Biochemist: The target is methyltransferase-like protein 27 from Antennarius striatus, possibly just one domain of it, and the binder is a 90-residue minibinder.

The target sequence: MSSVSKIVESAAVYVASLSTSSTPREKTNYYSSSAEIYETVSNVLDYRGPSLAASIISAHFSGDREAAVVLDVACGTGLVAKQLVTQGFKQIVGVDGSNAMLELSRKTGLYKDLKQCLLGEEPLSVHWGLFDVVVIVGGLTIGHVPVNVVRELFDFAKPGGYICMTTRDSCDNAEFKHALENELKQMEEECLWTCVEVTKEREWIKIKPERGYNYMTGIVYLYKKI

The starting binder: GEPPDEFARLLRRFLSLDADDIDALDEVVDRLEDLEDDNPDDAEEGFWRLVRELSGGGASPSPETRAAGFSQFRVFIREIRRALEERRAQ

Folding the sequences together gives this model.
Amino acid sequence: MSSVSKIVESAAVYVASLSTSSTPREKTNYYSSSAEIYETVSNVLDYRGPSLAASIISAHFSGDREAAVVLDVACGTGLVAKQLVTQGFKQIVGVDGSNAMLELSRKTGLYKDLKQCLLGEEPLSVHWGLFDVVVIVGGLTIGHVPVNVVRELFDFAKPGGYICMTTRDSCDNAEFKHALENELKQMEEECLWTCVEVTKEREWIKIKPERGYNYMTGIVYLYKKI
Amino acid sequence: GEPPDEFARLLRRFLSLDADDIDALDEVVDRLEDLEDDNPDDAEEGFWRLVRELSGGGASPSPETRAAGFSQFRVFIREIRRALEERRAQ
């Protein structure tokens, strides 16, 4: 298949992903091509979510990073894992709903294990016990998962472990963001975890890359399980 | 208006083309880029009209979210054009 044909098929799969609810198994090869161009798109759009999340985790994690076990939820092509490895983390397990994304993550060599899971549609099931860090970048937004997924993320953290979550701070995500923050606060009131840091990033991702300076805002939440 | 409908029509044609039909791809990609260069807001509106039509008429996302989604599609189109130009240079 020529490079032109691969990019064309990736574009078609991308448009379909915006306009359909189904992701049939037989399209896994298309997602491999789409996944590669998505990394190019992330670079063009200056997507800072993964690097910021890894930096915030690193700023607060004081244990043995090489021994720490990390769960990377909605891991995509492995952007968060790439950042975490530069910070000294070694034991990373990834979960994503797309087998095509997981195939590219597998090729990075960064993950100890990879599992397919449609977050919010099926229980998160990994056979690695509990994690020192649970991180999700980009998956907690309106239209993707219900807010109560955060309790599932919490369940996979060790006592004293960290849960790092992100969401968009945009008008179309405002109701989801409010519900998410209410749930995070409710869990604090239940004495399940404590808030370590909440960071708003005004340059989360570029909206119009040809103009070079219009950005969407995002938020990173870091919590510590009691 | 008419320019958003023209973009949507060209995008539908793009989606139905054989990925190996290089001459048709070259023509459609050139026209999509021309419409975008002339009227970027109309091109974006046309893009989301087709996406909504394929989704059965669901609600549109915010302008910021819409721009990010269209921006990713524009990267695909520019990468296709670059690949087509490299192919012709050989």

Where is the site?

Structural biologist: It runs along the target's first helix, from Ser3 to Ser19, and takes in a helical stretch around Val41 and loops around Asp172 and Ile207. The binder meets it mainly with its fourth helix. All structures and binding outcomes here are computed, not measured.

Biochemist: Suppose the binder has threonine in place of Ser55. Is it a poorer binder?

Structural biologist: Yes, it is predicted to be poorer. Ser55, in the third helix, rests against the target's Ser19. Threonine's extra methyl may crowd that spot, but the candidate has no reliable pose to show it.

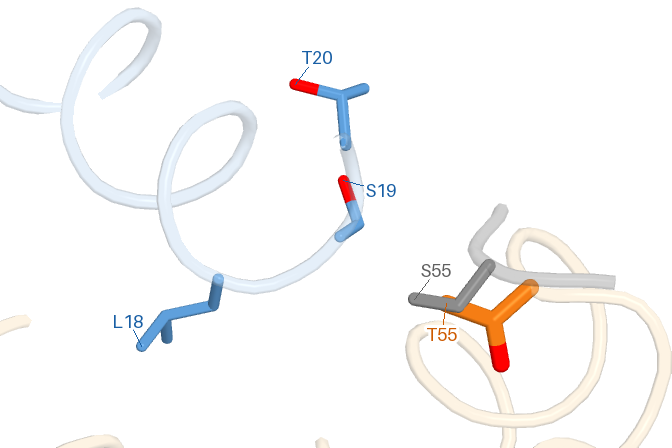
Threonine in place of Ser55, overlaid on the parent's pose near the target's Leu18, Ser19 and Thr20, with the old side chain gray, the new one orange and target residues blue. In every panel, a dashed line is a polar contact in that particular model; only those that persist from model to model count as bonds in the text.

Biochemist: Is leucine in place of Phe76 better, worse or the same as the parent sequence?

Structural biologist: Worse, by prediction. This fourth-helix ring lies against the target's Ser10, Ala11, Tyr14, Ile37 and Tyr38. With leucine the binder cannot be placed confidently, perhaps because a smaller, branched side chain cannot span that broad patch.

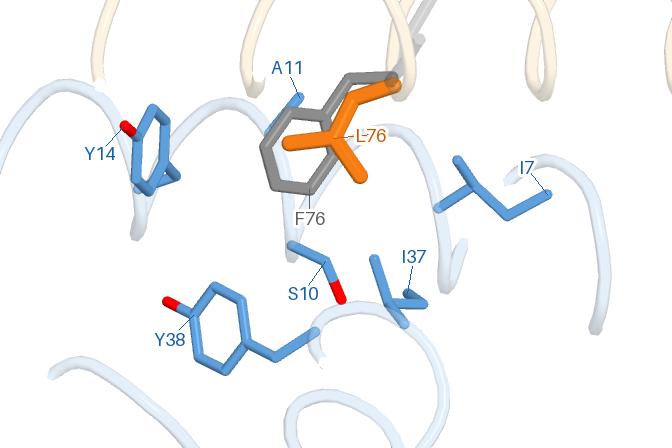
Leucine in place of Phe76, with the target's Ala11, Tyr14, Ile37 and Tyr38.

Biochemist: What is your estimate for tyrosine in place of Val51 together with arginine in place of Ala67?

Structural biologist: They likely impair binding. Val51, in the third helix, meets the target's Leu18, while Ala67, in the fourth, grazes its Ile207 and Lys208. Both replacements are much larger, but the resulting pose is uncertain and neither can be blamed individually.

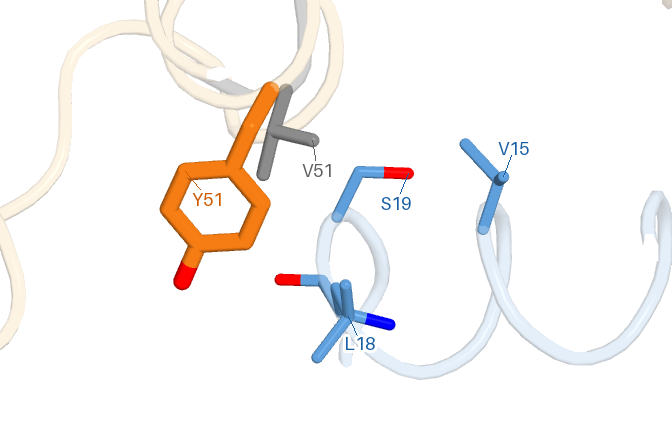
Tyrosine in place of Val51, overlaid on the parent's pose near the target's Val15, Leu18 and Ser19.

Biochemist: A colleague thinks isoleucine in place of Arg78, with histidine in place of Ile80, weakens binding. Is that true?

Structural biologist: The prediction agrees with your colleague. In the parent, Arg78 forms a salt bridge with the target's Glu210, and Ile80 sits against its Ile7 and Val8. The candidate removes a charge and puts a polar ring on a hydrophobic patch. It has no dependable pose, and either change could matter.

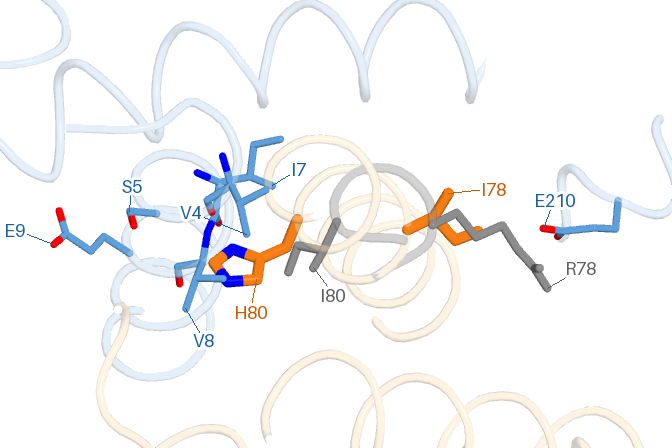
Isoleucine in place of Arg78 and histidine in place of Ile80, overlaid on the parent's pose near the target's Ile7, Val8 and Glu210.

Biochemist: Can leucine in place of the binder's Ala19 be regarded as beneficial?

Structural biologist: Yes, it is predicted to help. This loop alanine touches the target's Ser5 and Val8, with a backbone hydrogen bond to Ser5. Leucine keeps only the Val8 contact, but may cover that valine more fully. Elsewhere, the binder's Asp20 loses its hydrogen bond to Ser5, while its Ser62 gains a backbone bond to the target's Asp172 and its Glu79 reaches the target's Thr40. This candidate becomes the parent sequence.

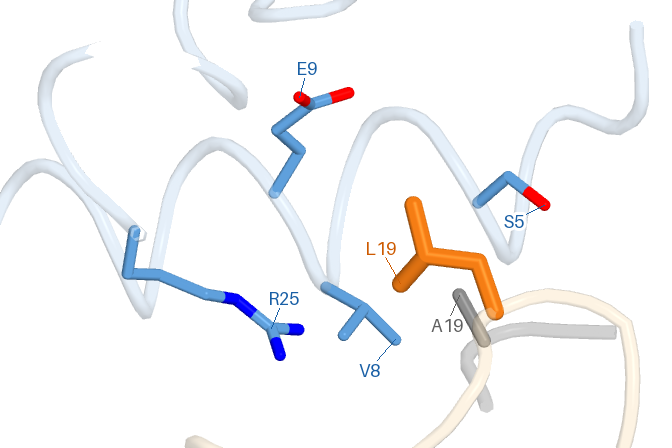
Leucine in place of Ala19, with the target's Ser5, Val8 and Glu9.

Biochemist: What is the impact of leucine in place of Ala68?

Structural biologist: Predicted binding strength increases greatly. Alanine, in the fourth helix, touches the target's Ile207, whereas leucine reaches its Ile205 and Met216. The longer side chain probably buries hydrophobic surface that a methyl group leaves uncovered. The parent sequence now carries Leu19 and Leu68.

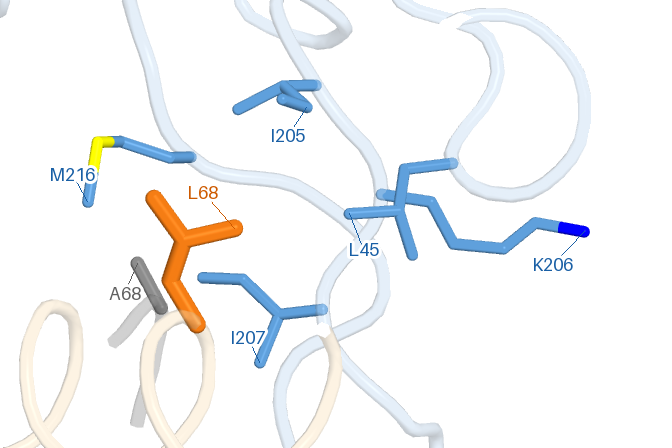
Leucine in place of Ala68, with the target's Ile205, Ile207 and Met216.

Biochemist: Suppose we have leucine in place of Val75. Does the binder become poorer?

Structural biologist: Yes, far poorer in the prediction. Both side chains reach from the fourth helix to the target's Val41 and Val44, though the binder's Glu79 now loses the target's Thr40. With the same partners retained, I suspect a problem of shape.

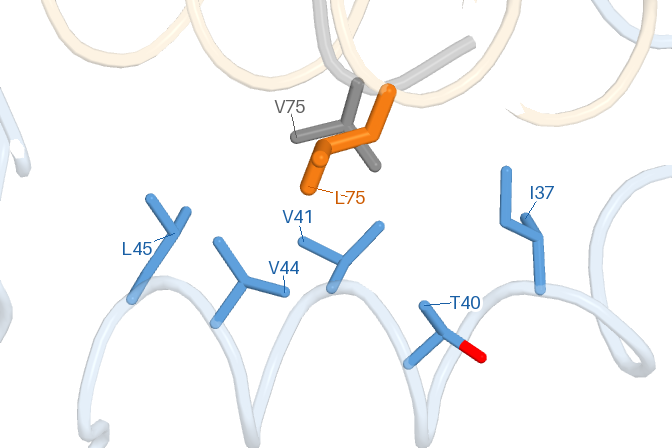
Leucine in place of Val75, with the target's Thr40, Val41 and Val44.

Biochemist: Is tyrosine in place of Pro40, with alanine in place of Phe47, better, worse or the same?

Structural biologist: Much worse, as modelled. Both lie in the third helix. Tyrosine settles against the target's Glu210, which proline only brushes, but alanine gives up the ring's contact with the target's Leu18. Hydrogen bonds from the binder's Ser55 to the target's Ser19 backbone and from its Gln72 to the target's Tyr30 also go. Lost hydrophobic packing is a plausible cause, but the substitutions are not separated.

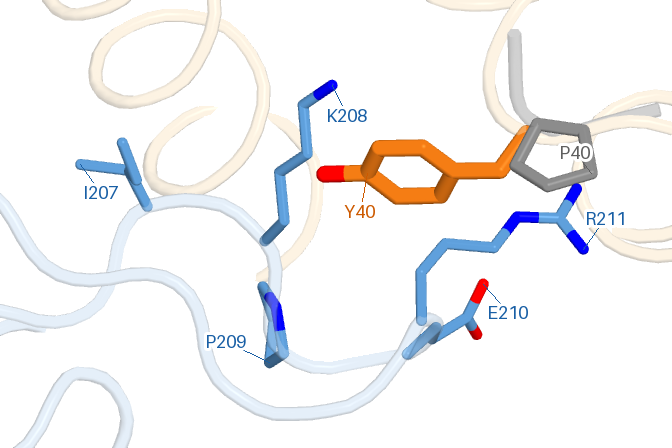
Tyrosine in place of Pro40, with the target's Pro209, Glu210 and Arg211.

Biochemist: Would you estimate that isoleucine in place of Glu64 improves, impairs or maintains binding?

Structural biologist: It likely impairs it severely. Glu64, early in the fourth helix, leans on the target's Ile207. A hydrophobic replacement might seem to suit that neighbor, yet no convincing pose emerges, so the contacts give no explanation.

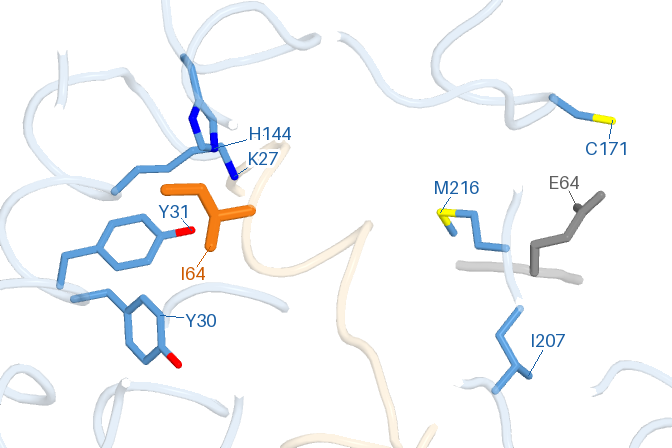
Isoleucine in place of Glu64, overlaid on the parent's pose near the target's Cys171, Ile207 and Met216.

Biochemist: My colleague expects alanine in place of Val75 to bind more poorly than the parent. Do you agree?

Structural biologist: Yes, the computed loss is large. Alanine still touches the target's Val41 and Val44, but presumably fills the space beside them less well. The binder's Ser55 and Gln72 again lose their hydrogen bonds.

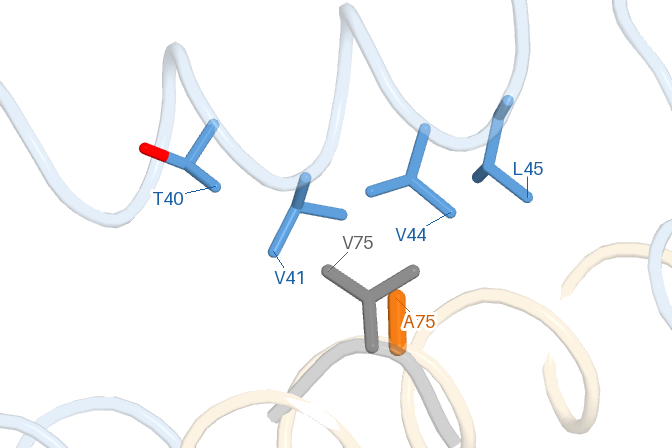
Alanine in place of Val75, with the target's Val41 and Val44.

Biochemist: Is methionine in place of Val75 beneficial?

Structural biologist: No, it is predicted to be highly detrimental. It meets the same target valines, but the binder's Ser55 loses its hydrogen bond, and its Gln72 leaves the target's Val41 and switches its bond from the target's Tyr30 to Tyr14. A long, flexible chain seems a poor substitute for valine's compact branch.

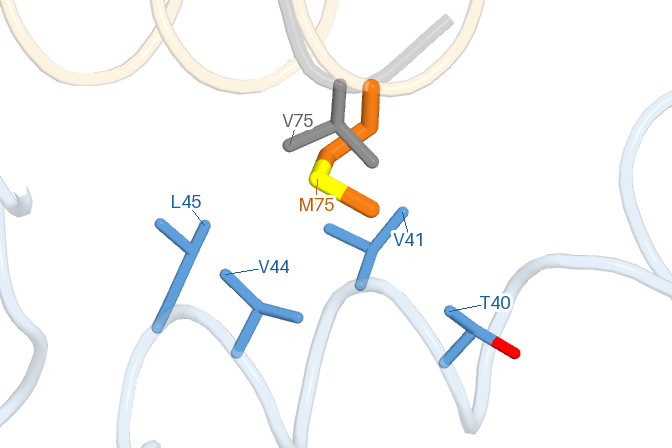
Methionine in place of Val75, with the target's Val41, Val44 and Leu45.

Biochemist: What does methionine in place of Glu64 do to binding strength?

Structural biologist: The predicted strength falls sharply. Glutamate's contact with the target's Ile207 gives way to an uncertain pose, as with isoleucine. Methionine is unbranched and similar in length to glutamate, so the missing carboxylate is the likelier problem.

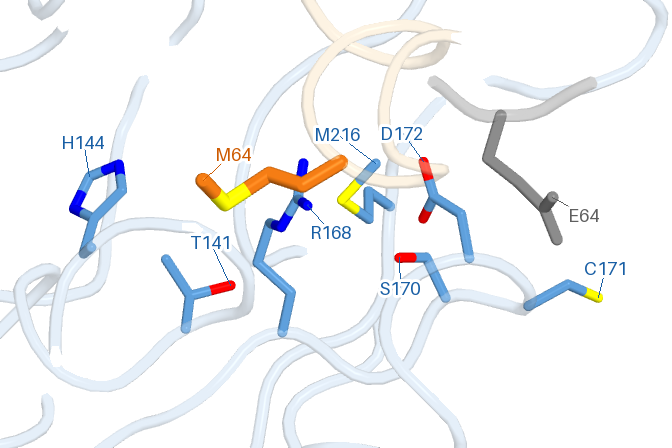
Methionine in place of Glu64, overlaid on the parent's pose near the target's Arg168, Cys171 and Asp172.

Biochemist: Suppose it is aspartate in place of Glu64. Is that a poorer binder?

Structural biologist: No, it is predicted to be about as good, and the parent sequence stays. Aspartate keeps both the charge and the contact with the target's Ile207, suggesting that acidity or polarity matters more than length. The binder's Val51 loses the target's Ser19, and its Ser55 and Gln72 hydrogen bonds disappear here too, so losing those bonds probably does not explain the earlier declines.

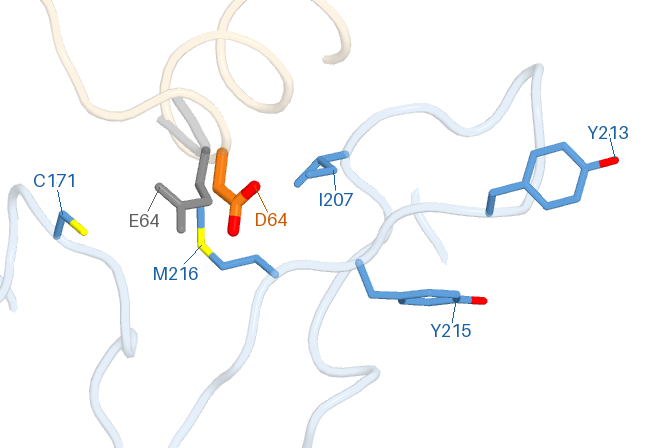
Aspartate in place of Glu64, with the target's Cys171, Ile207 and Met216.

Biochemist: Is tyrosine in place of Phe73 better, worse or the same?

Structural biologist: Far worse, according to the prediction. This fourth-helix phenylalanine rests on the target's Val15, whereas tyrosine loses that contact and only skims the target's Tyr14. The added hydroxyl may be hard to accommodate in nonpolar surroundings.

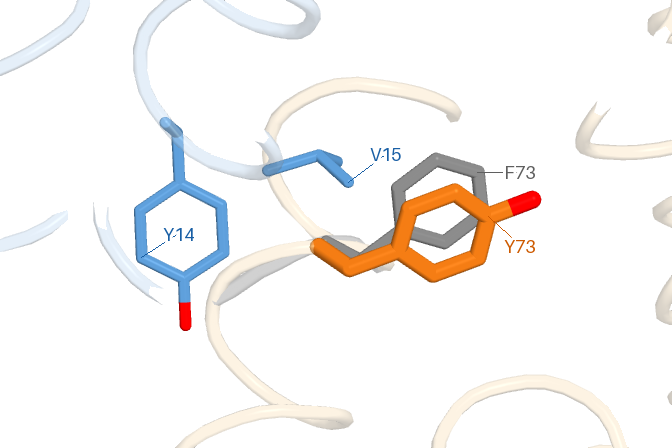
Tyrosine in place of Phe73, with the target's Tyr14 and Val15.

Biochemist: And your estimate for tyrosine in place of Val75?

Structural biologist: It likely impairs binding greatly. The ring keeps the target's Val41 and Val44 and adds its Ile37 and Thr40, while the binder's Glu79 loses Thr40. Touching more residues need not mean fitting better. With both smaller and larger replacements faring badly, this position seems to need valine's size and shape.

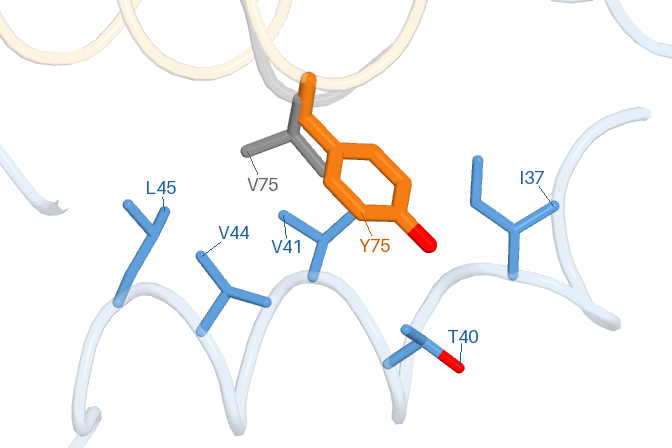
Tyrosine in place of Val75, with the target's Ile37, Thr40, Val41 and Val44.

Biochemist: Is it true, as my colleague thinks, that asparagine in place of Arg78 weakens binding?

Structural biologist: No, predicted binding is comparable, and the parent sequence is kept. In this parent, Arg78 no longer holds its early salt bridge with the target's Glu210, and asparagine makes no lasting contact either. There appears to be little to lose.

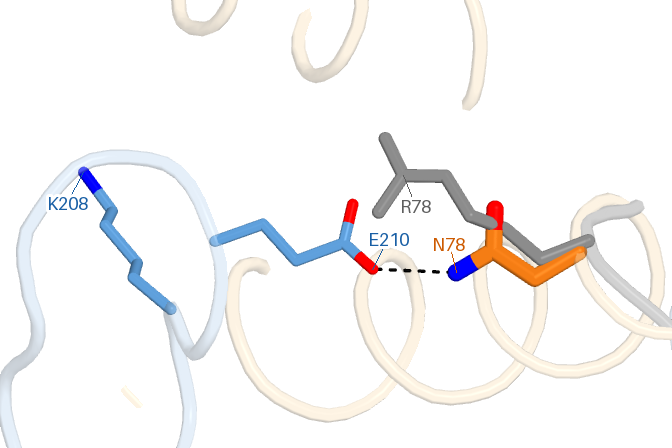
Asparagine in place of Arg78, with the target's Lys208 and Glu210.

Biochemist: Can valine in place of Leu25, together with glutamine in place of Gly69, be called beneficial?

Structural biologist: Yes, the pair is predicted to be beneficial. Valine, in the second helix, keeps leucine's contact with the target's Val8. Glutamine, in the fourth, retains glycine's backbone hydrogen bond to the target's Tyr14 and adds packing against its Leu18. The binder's Ile22 and Phe47 also gain the target's Val4 and Val15 respectively, while its Gln72 loses the bond to Tyr30. Fuller coverage of the target's first helix may explain the gain, though neither substitution can be credited alone. Both are carried forward.

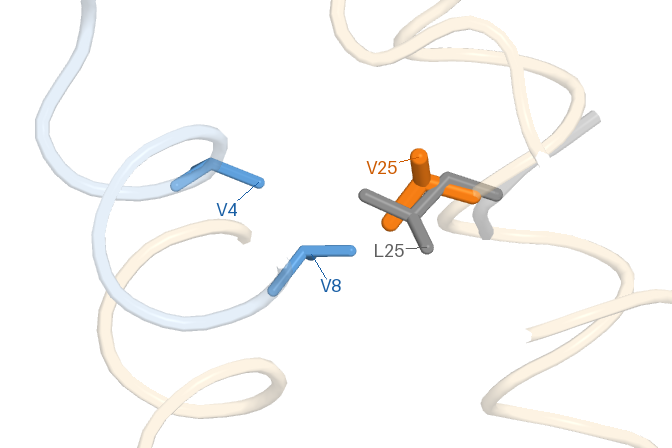
Valine in place of Leu25, with the target's Val4 and Val8.

Biochemist: Which design is best overall?

Structural biologist: That last candidate, carrying Leu19, Val25, Leu68 and Gln69. It is predicted to bind far better than the starting design, with a confidently modelled interface.

Its sequence: GEPPDEFARLLRRFLSLDLDDIDAVDEVVDRLEDLEDDNPDDAEEGFWRLVRELSGGGASPSPETRALQFSQFRVFIREIRRALEERRAQ

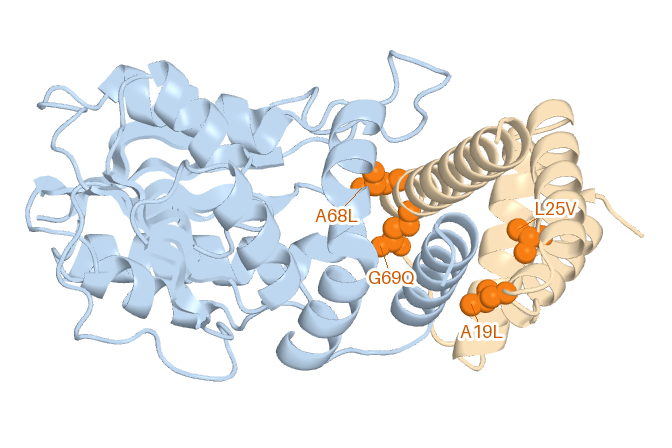
The final complex, with the target pale blue, the binder pale orange and side chains that differ from the start as orange spheres.

Biochemist: What does this target want from a binder?

Structural biologist: The predictions favor closely fitted hydrophobic side chains on the binder's fourth helix. They favor leucine at 68 for the target's Ile205, Ile207 and Met216, valine at 75 for its Val41 and Val44, and phenylalanines at 73 and 76 around its Tyr14. Along the target's first helix, they favor leucine at binder position 19 against Val8, and Val25 with Gln69 as a pair. The binder's Phe47, Val51 and Ile80 also cover that helix, though they are changed only alongside other residues.

Among polar positions, the predictions favor an acidic residue at 64 and serine over threonine at 55, while 78 tolerates asparagine. The binder's Asp41 and Arg74 form modelled salt bridges, the former with the target's Lys208 and Arg211 and the latter with its Glu210, but their worth is untested. The predictions argue against a hydrophobic residue at 64, a hydroxyl on the ring at 73, shrinking the ring at 76 to leucine, and resizing Val75 in either direction.